A surface that mixes acidic side chains, exposed backbone and small nonpolar patches poses a chemical problem: a binder has to cover the greasy parts without stripping water from polar groups that it cannot pair. Such a site lies on this target, an SMI1/KNR4 family protein from Vibrio.

Target sequence: MEFIDRPVGANQEEIHKLETIFQITLPESMLNWWSVSDGPIVYFGFKELQFFSLSEIYGEDIYGVKHDMPGAMPICLDGNGNICVARIAGGVICGFYVVDSSDLGWEQAKIISCEFLKFVNDSFSPEERLNA

The starting design is an 84-residue minibinder: SREEVLEKVEKYFRNFFNMVYYFERHMEKRGGKAQERTKRTFRADLESWLKNVEELMEENKGDREIYGLLSSLKGMIEFTLANV

Predicted complex (target, then binder):
Amino acid sequence: MEFIDRPVGANQEEIHKLETIFQITLPESMLNWWSVSDGPIVYFGFKELQFFSLSEIYGEDIYGVKHDMPGAMPICLDGNGNICVARIAGGVICGFYVVDSSDLGWEQAKIISCEFLKFVNDSFSPEERLNA
Amino acid sequence: SREEVLEKVEKYFRNFFNMVYYFERHMEKRGGKAQERTKRTFRADLESWLKNVEELMEENKGDREIYGLLSSLKGMIEFTLANV
């Protein structure tokens, strides 16, 4: 895993604002991720993940994710036409999904993992997961 | 149904503008390698969208209104792609 771009990490106030807006408790792994870098681009050779910053996540409706996928939190782009989102249920994140950015909807989404670090370190690209 | 396709077309138009807006703002904030990666992603997304719009156009060749709306969206995607 290589950081192609590594913006300054978010502070606790910015992270807390995200939790308030989405009415959730973020897992510690996600808190630590955005604390290290707020919207990095990471490269694994077989995949790339372009993470949104916190301000992008709670700002504009990225691609219409919030409108078309109730309970979604946008997480990253894969650089290959797909968007990865977290699914929020009952004030917690219950899974990480990939969907074609041109065809948003929970019906079209495929689960990658229920845990953030397993999602990030998945041995398959988001494109491979979407097409499985 | 025709109604379901029209709802999908409206969704495509709305989400296309949301995508373009995101990339315009994001590229204003980025430079160097990050900006080049962002441009590549934008092109890939536009190409994926173009493919999906073209597929929907083929499925709706017999409906002049739907085909016309999708043809307009295709033109907008192609124009945006040429100017990335």

Every structure and binding outcome here is a computed prediction, and nothing has been measured.

Two binder helices face the site. The first runs past target E56, Y63 and D68, and the second past target E48, Q50 and the loops around G79 and S102. Mutations always refer to the binder, and each candidate is made from, and compared with, the current lead, initially the starting design.

The first candidate is Y22Q+R30L. Binder Y22, in the first helix, rests against target F52, E56 and I62, while the loop residue R30 pairs with target D5 and hydrogen-bonds to the G39 backbone. By the score, it is far inferior. No reliable binding arrangement emerges, so lost nonpolar cover and a lost salt bridge remain only possible causes.

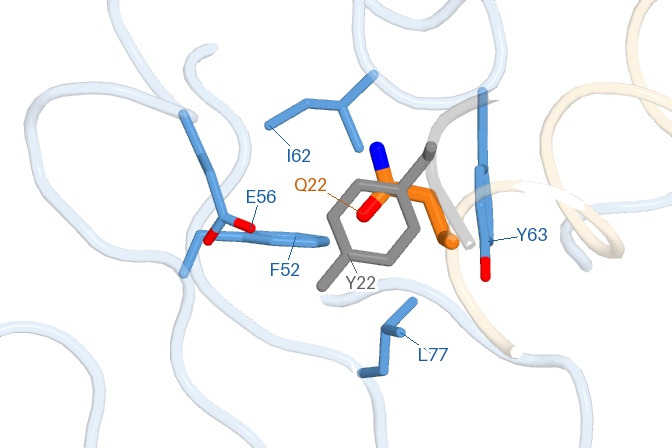
Y22Q near target F52, E56 and I62, with the old side chain gray, the new one orange and target residues blue. Throughout, dashed lines are the polar contacts of just the one model drawn; the text follows the consensus of the predictions, so the two can differ.

Y22V alone replaces the ring lying on target F52, E56 and I62 with a small, branched hydrocarbon. This candidate is far superior by the score and becomes the current lead. V22 touches target I62 and Y63, and binder H26 now covers target F52, although binder F23 leaves target Y63 and L77. A compact side chain may let the helix settle differently against the target loop.

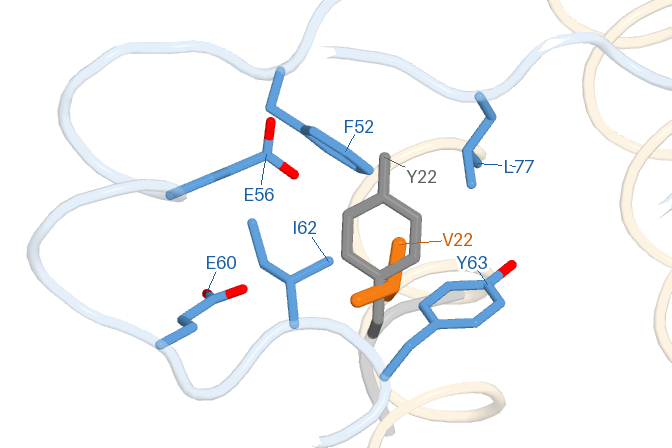
Y22V beside target F52, E56, I62 and Y63.

N18H+T41L alters both helices. Binder N18 touches target Y63 and bonds to the D61 backbone; binder T41 hydrogen-bonds to target Q50 and lies against L77 and G79. The score hardly moves, and the lead stays. H18 adds contact with target G64, while L41 keeps its neighbours without the hydrogen bond. Both changes may be harmless, or they may cancel.

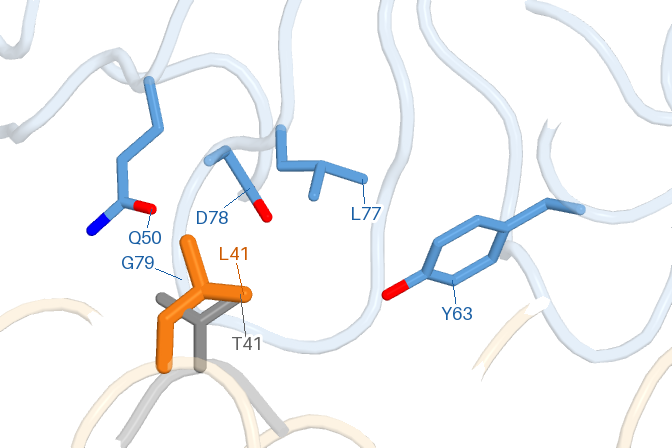
T41L among target Q50, L77 and G79.

N15Y enlarges a first-helix residue that touches target Y63 and hydrogen-bonds to its backbone and to D68. The result is far inferior by the score. Tyrosine keeps the bond to target D68 and reaches G64 and L104, but the Y63 backbone bond disappears, as does binder K11's bond to target L104. These contacts alone do not explain so large a drop.

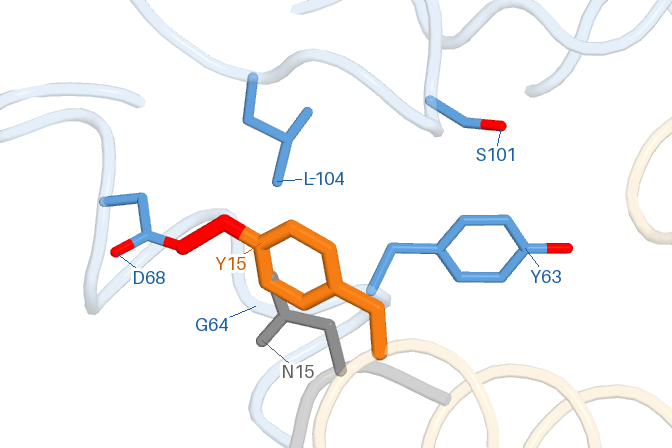
N15Y with target Y63, G64, D68 and L104.

In K11Y+R30I, the lysine being replaced touches target D68 and bonds to the L104 backbone, and the arginine rests on target I41. The score places this pair far below the lead. The modelled complex is too uncertain to supply new contacts, and neither mutation can be blamed separately.

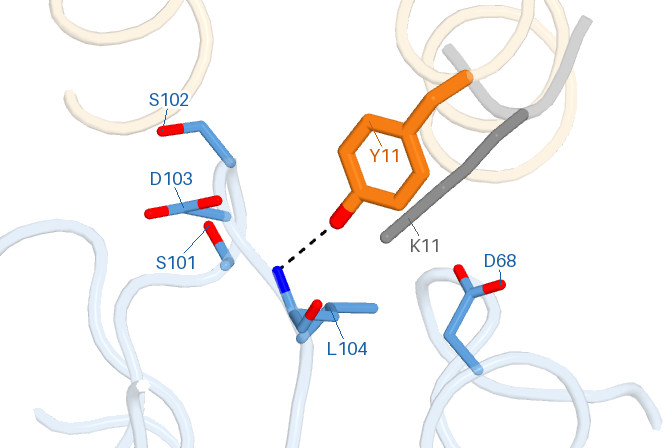
K11Y near target D68, D103 and L104.

D45N removes the charge from a second-helix residue that hydrogen-bonds to target Y63 and S101. It scores about level with the lead. Asparagine keeps the target Y63 bond and exchanges S101 for the G81 backbone, suggesting that a neutral polar group serves as well here.

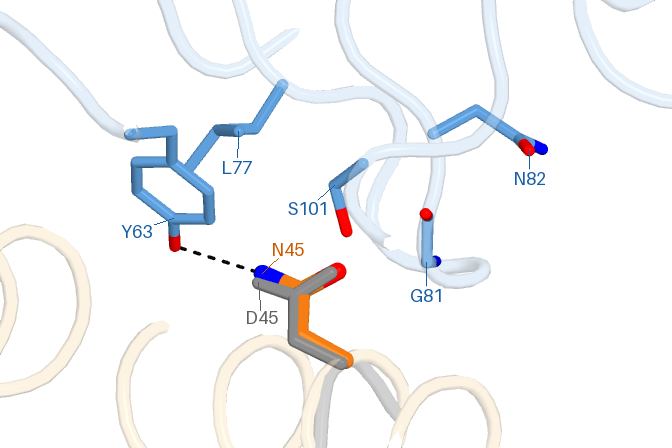
D45N beside target Y63, G81 and S101.

R37V+W49L shrinks two second-helix residues. Binder R37 touches target I4, forms a salt bridge with E48 and makes a backbone hydrogen bond to Q50; binder W49 lies on target S102. Far superior by the score, this becomes the current lead, with Y22V retained. V37 sits against target I41 and Q50, and L49 still meets target S102. Binder K11 regains a salt bridge to target D103, while binder N15 trades target D68 for the S101 backbone. Smaller nonpolar residues may seat the whole binder better, though the credit cannot be divided.

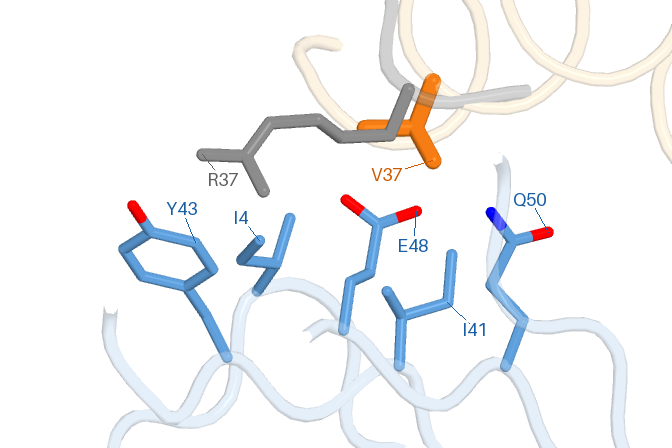
R37V among target I4, I41, E48 and Q50.

Next comes K11N+S48T. Binder K11 contacts target D68, D103 and the L104 backbone, and binder S48 hydrogen-bonds to target S102. The candidate is inferior by the score. N11 reaches only target D68, and T48 touches target S102 without bonding. Losing polar links on both helices at once may account for the decline.

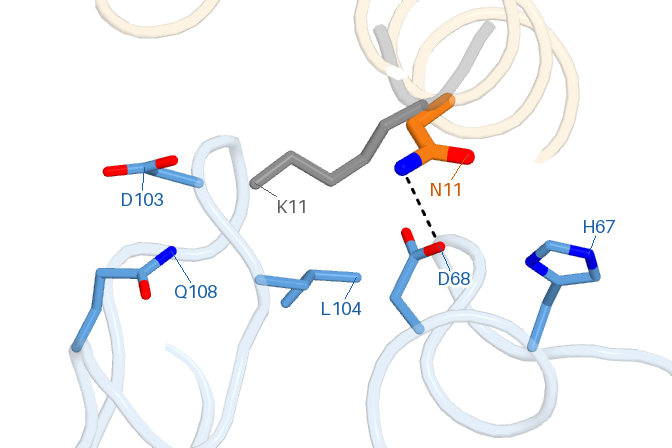
K11N with target D68, D103 and L104.

N15D+L49F changes the amide that bonds to the backbones of target Y63 and S101, along with the leucine on target S102. It proves far inferior by the score. F49 retains its contact, but D15 loses both bonds and lies near target D68. Repulsion between carboxylates is a plausible cause, though the phenylalanine may contribute.

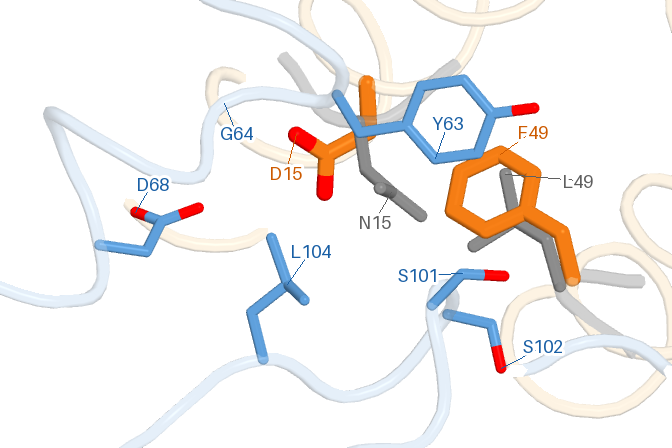
N15D+L49F near target Y63, D68, S101 and S102.

R14Y replaces a first-helix arginine that pairs with target D68 and lies along G64 and H67. By the score, little changes. Tyrosine keeps the latter two contacts and hydrogen-bonds to target D61, perhaps compensating for the salt bridge.

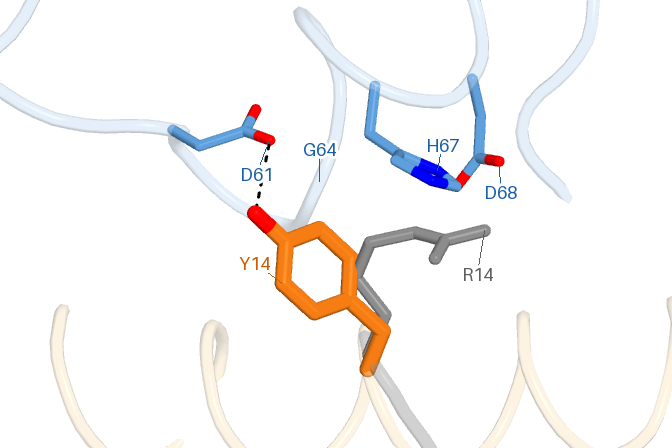
R14Y beside target D61, G64, H67 and D68.

N15W+D45Q enlarges binder N15, bonded to the target Y63 and S101 backbones, and binder D45, bonded to the same residues' side chains. The pair roughly ties with the lead. W15 bonds to target D68 and spreads over S102, D103 and L104, while binder K11 loses its contacts there; Q45 still bonds to target Y63. The broad indole may make up for what is lost.

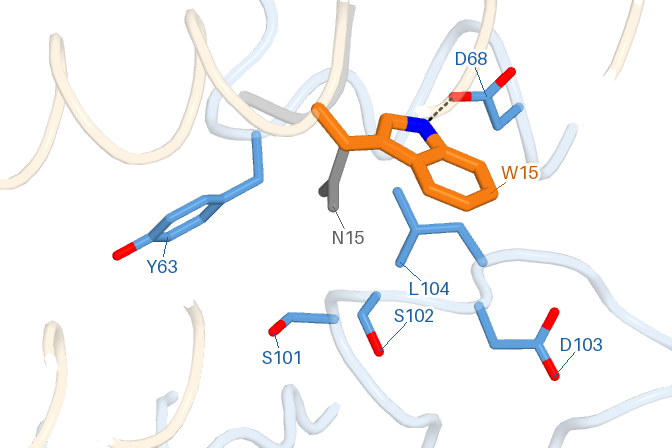
N15W with target D68, S102, D103 and L104.

K11M puts an uncharged chain in place of the lysine engaging target D68, D103 and L104. This is neither superior nor inferior by the score. Methionine keeps only the contact with target D68, so the lysine's salt bridge and hydrogen bond appear dispensable.

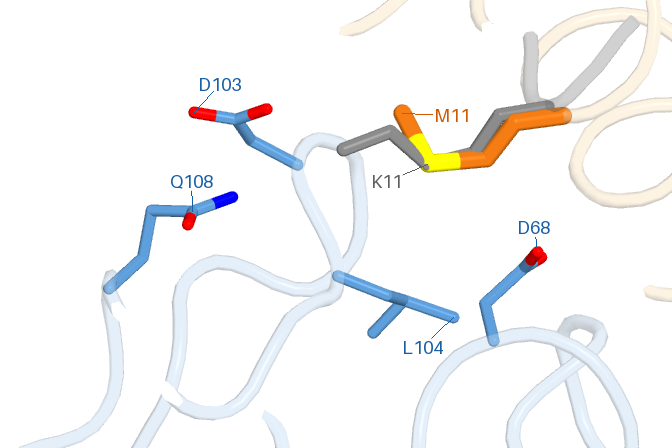
K11M near target D68, D103 and L104.

K29R, late in the first helix, exchanges one base for another at a salt bridge with target E56. The score is essentially unchanged. Arginine preserves the pairing and adds a bond to the target G39 backbone, which may merely replace a bond to water.

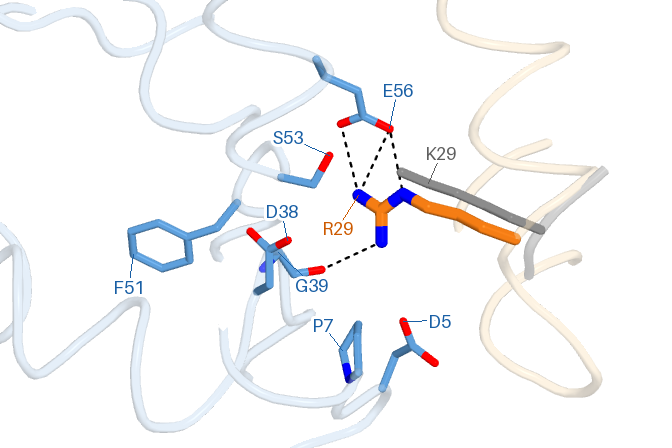
K29R beside target G39 and E56.

N18S shortens a side chain resting on target D61 and Y63. Candidate and lead score about alike. Serine bonds to the backbone of both residues, but binder V22 loses touch with target I62, possibly offsetting any gain.

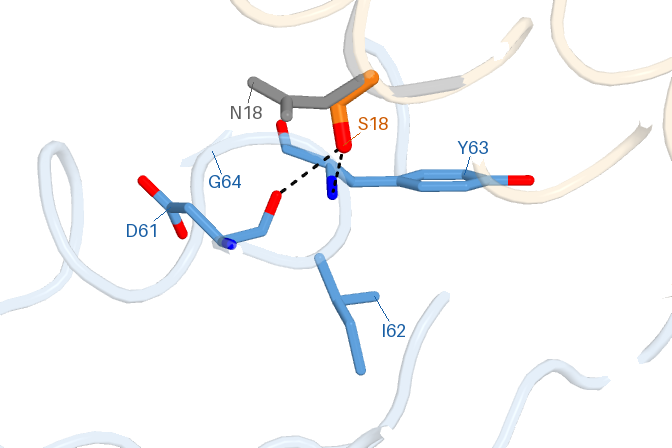
N18S along target D61, I62, Y63 and G64.

In T41K+D45Q, the original threonine bonds to target Q50 and touches G79, and the aspartate bonds to target Y63 and S101. This combination is far inferior by the score. K41 reaches target E48 and the D78 backbone, Q45 no longer bonds to target Y63, and binder R14 and N15 lose contacts around target Y63 and G64. Since D45Q is tolerated alongside N15W, suspicion falls on the lysine, whose new salt bridge may come at the expense of overall fit.

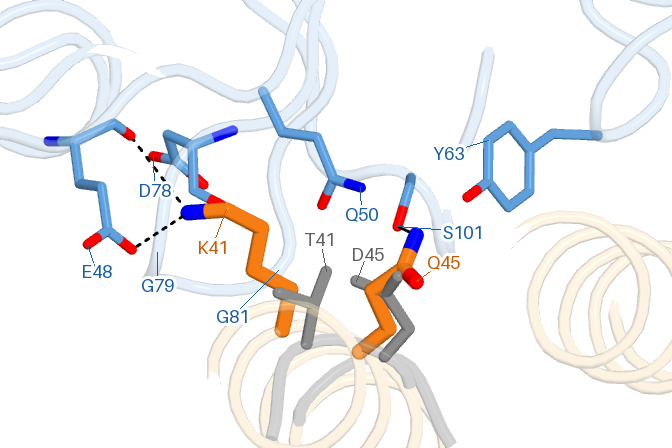
T41K+D45Q among target E48, Q50, Y63, D78 and S101.

K11R+Y21H varies the lysine at target D68, D103 and L104 and a first-helix tyrosine lying on target E60. The score shows no real difference. R11 reproduces the lysine's contacts and H21 hydrogen-bonds to target E60, so both seem to be adequate substitutes.

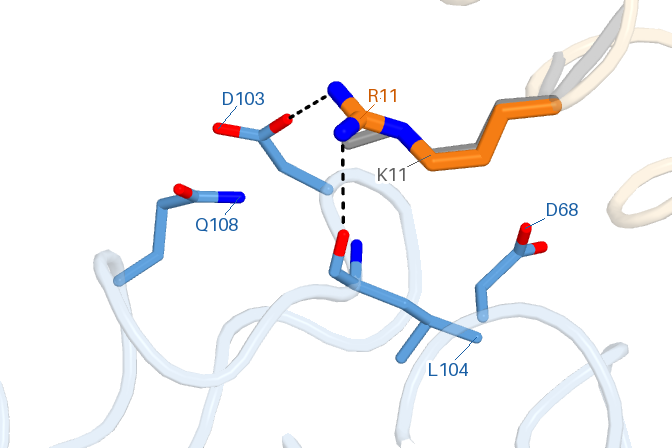
K11R with target D68, D103 and L104.

N52E introduces an acid where the second helix bonds to the side chain and backbone of target S102. It scores on a par with the lead. The bonds vanish and E52 approaches target D100 and D103, so the contacts do not explain this tolerance.

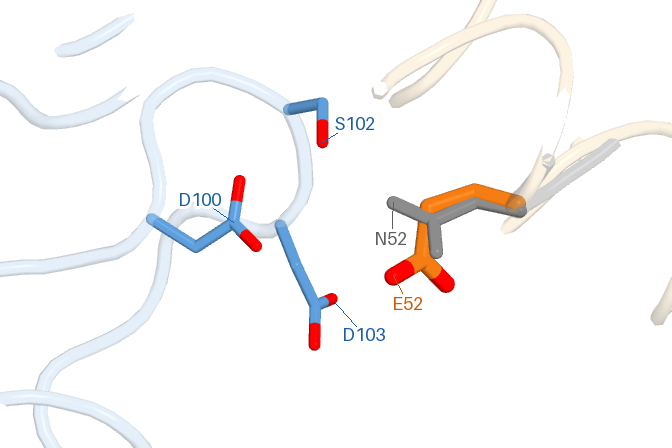
N52E near target D100, S102 and D103.

S48H substitutes a ring for the hydroxyl bonded to target S102. Again the score holds about steady. Histidine leans on target G81 instead, suggesting that the serine's bond is not essential by itself.

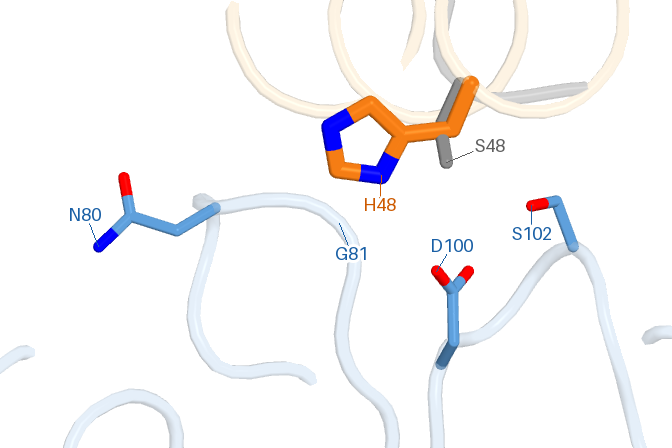
S48H beside target G81 and S102.

R14T+V22L shortens the arginine at target G64, H67 and D68 and lengthens the valine on target I62 and Y63. By the score, the result is inferior. T14 only grazes target G64, L22 exchanges target I62 for F52, and binder H26 loses its own contact with that ring. Either reduced reach at position 14 or added bulk at 22 could be responsible.

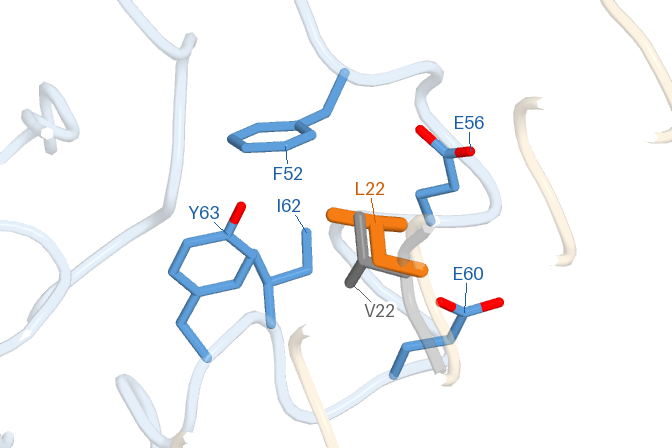
V22L among target F52, I62 and Y63.

The best design overall carries Y22V+R37V+W49L. It is far superior to the start by the score, and its interface is predicted with confidence.

Its sequence is: SREEVLEKVEKYFRNFFNMVYVFERHMEKRGGKAQEVTKRTFRADLESLLKNVEELMEENKGDREIYGLLSSLKGMIEFTLANV

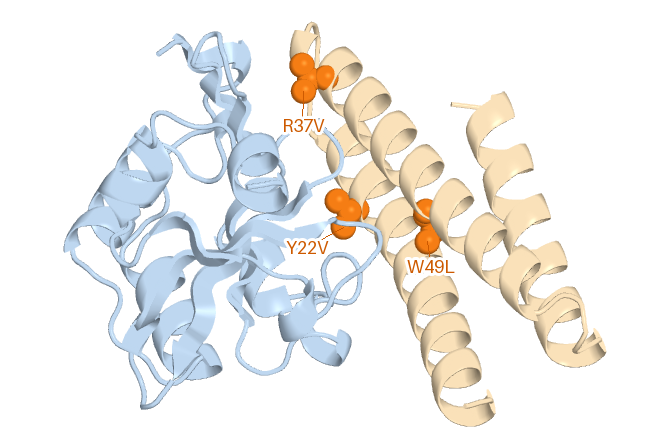
The final complex, with the target pale blue, the binder pale orange and side chains that differ from the start as orange spheres.

For this target, the predictions favor modestly sized nonpolar side chains set among polar contacts. The clearest case is valine at binder position 22, against target I62 and Y63. Valine at 37, on target I41 and Q50, and leucine at 49, on target S102, are supported as a pair.

Target Y63 is the hub of the modelled interface, contacted by binder N15, N18, M19, V22 and D45. Binder position 15 suits an amide that bonds to target backbone, although tryptophan is tolerated together with D45Q. Position 45 accepts aspartate or asparagine as a hydrogen-bond partner, and 41 accepts uncharged threonine or, alongside N18H, leucine. Long side chains serve at 11 (lysine, arginine or methionine) and 14 (arginine or tyrosine), with no clear need for charge. Positions 18, 21, 29, 48 and 52 each allow some variation without predicted gain.

The predictions disfavor tyrosine at binder position 15. On the less direct evidence of paired mutations, they also argue against aspartate at 15, lysine at 41, glutamine or leucine at 22, aliphatic replacements for R30, tyrosine or asparagine at 11, and threonine at 14. Overall, they appear to favor side chains of a fitting size over extra salt bridges or hydrogen bonds.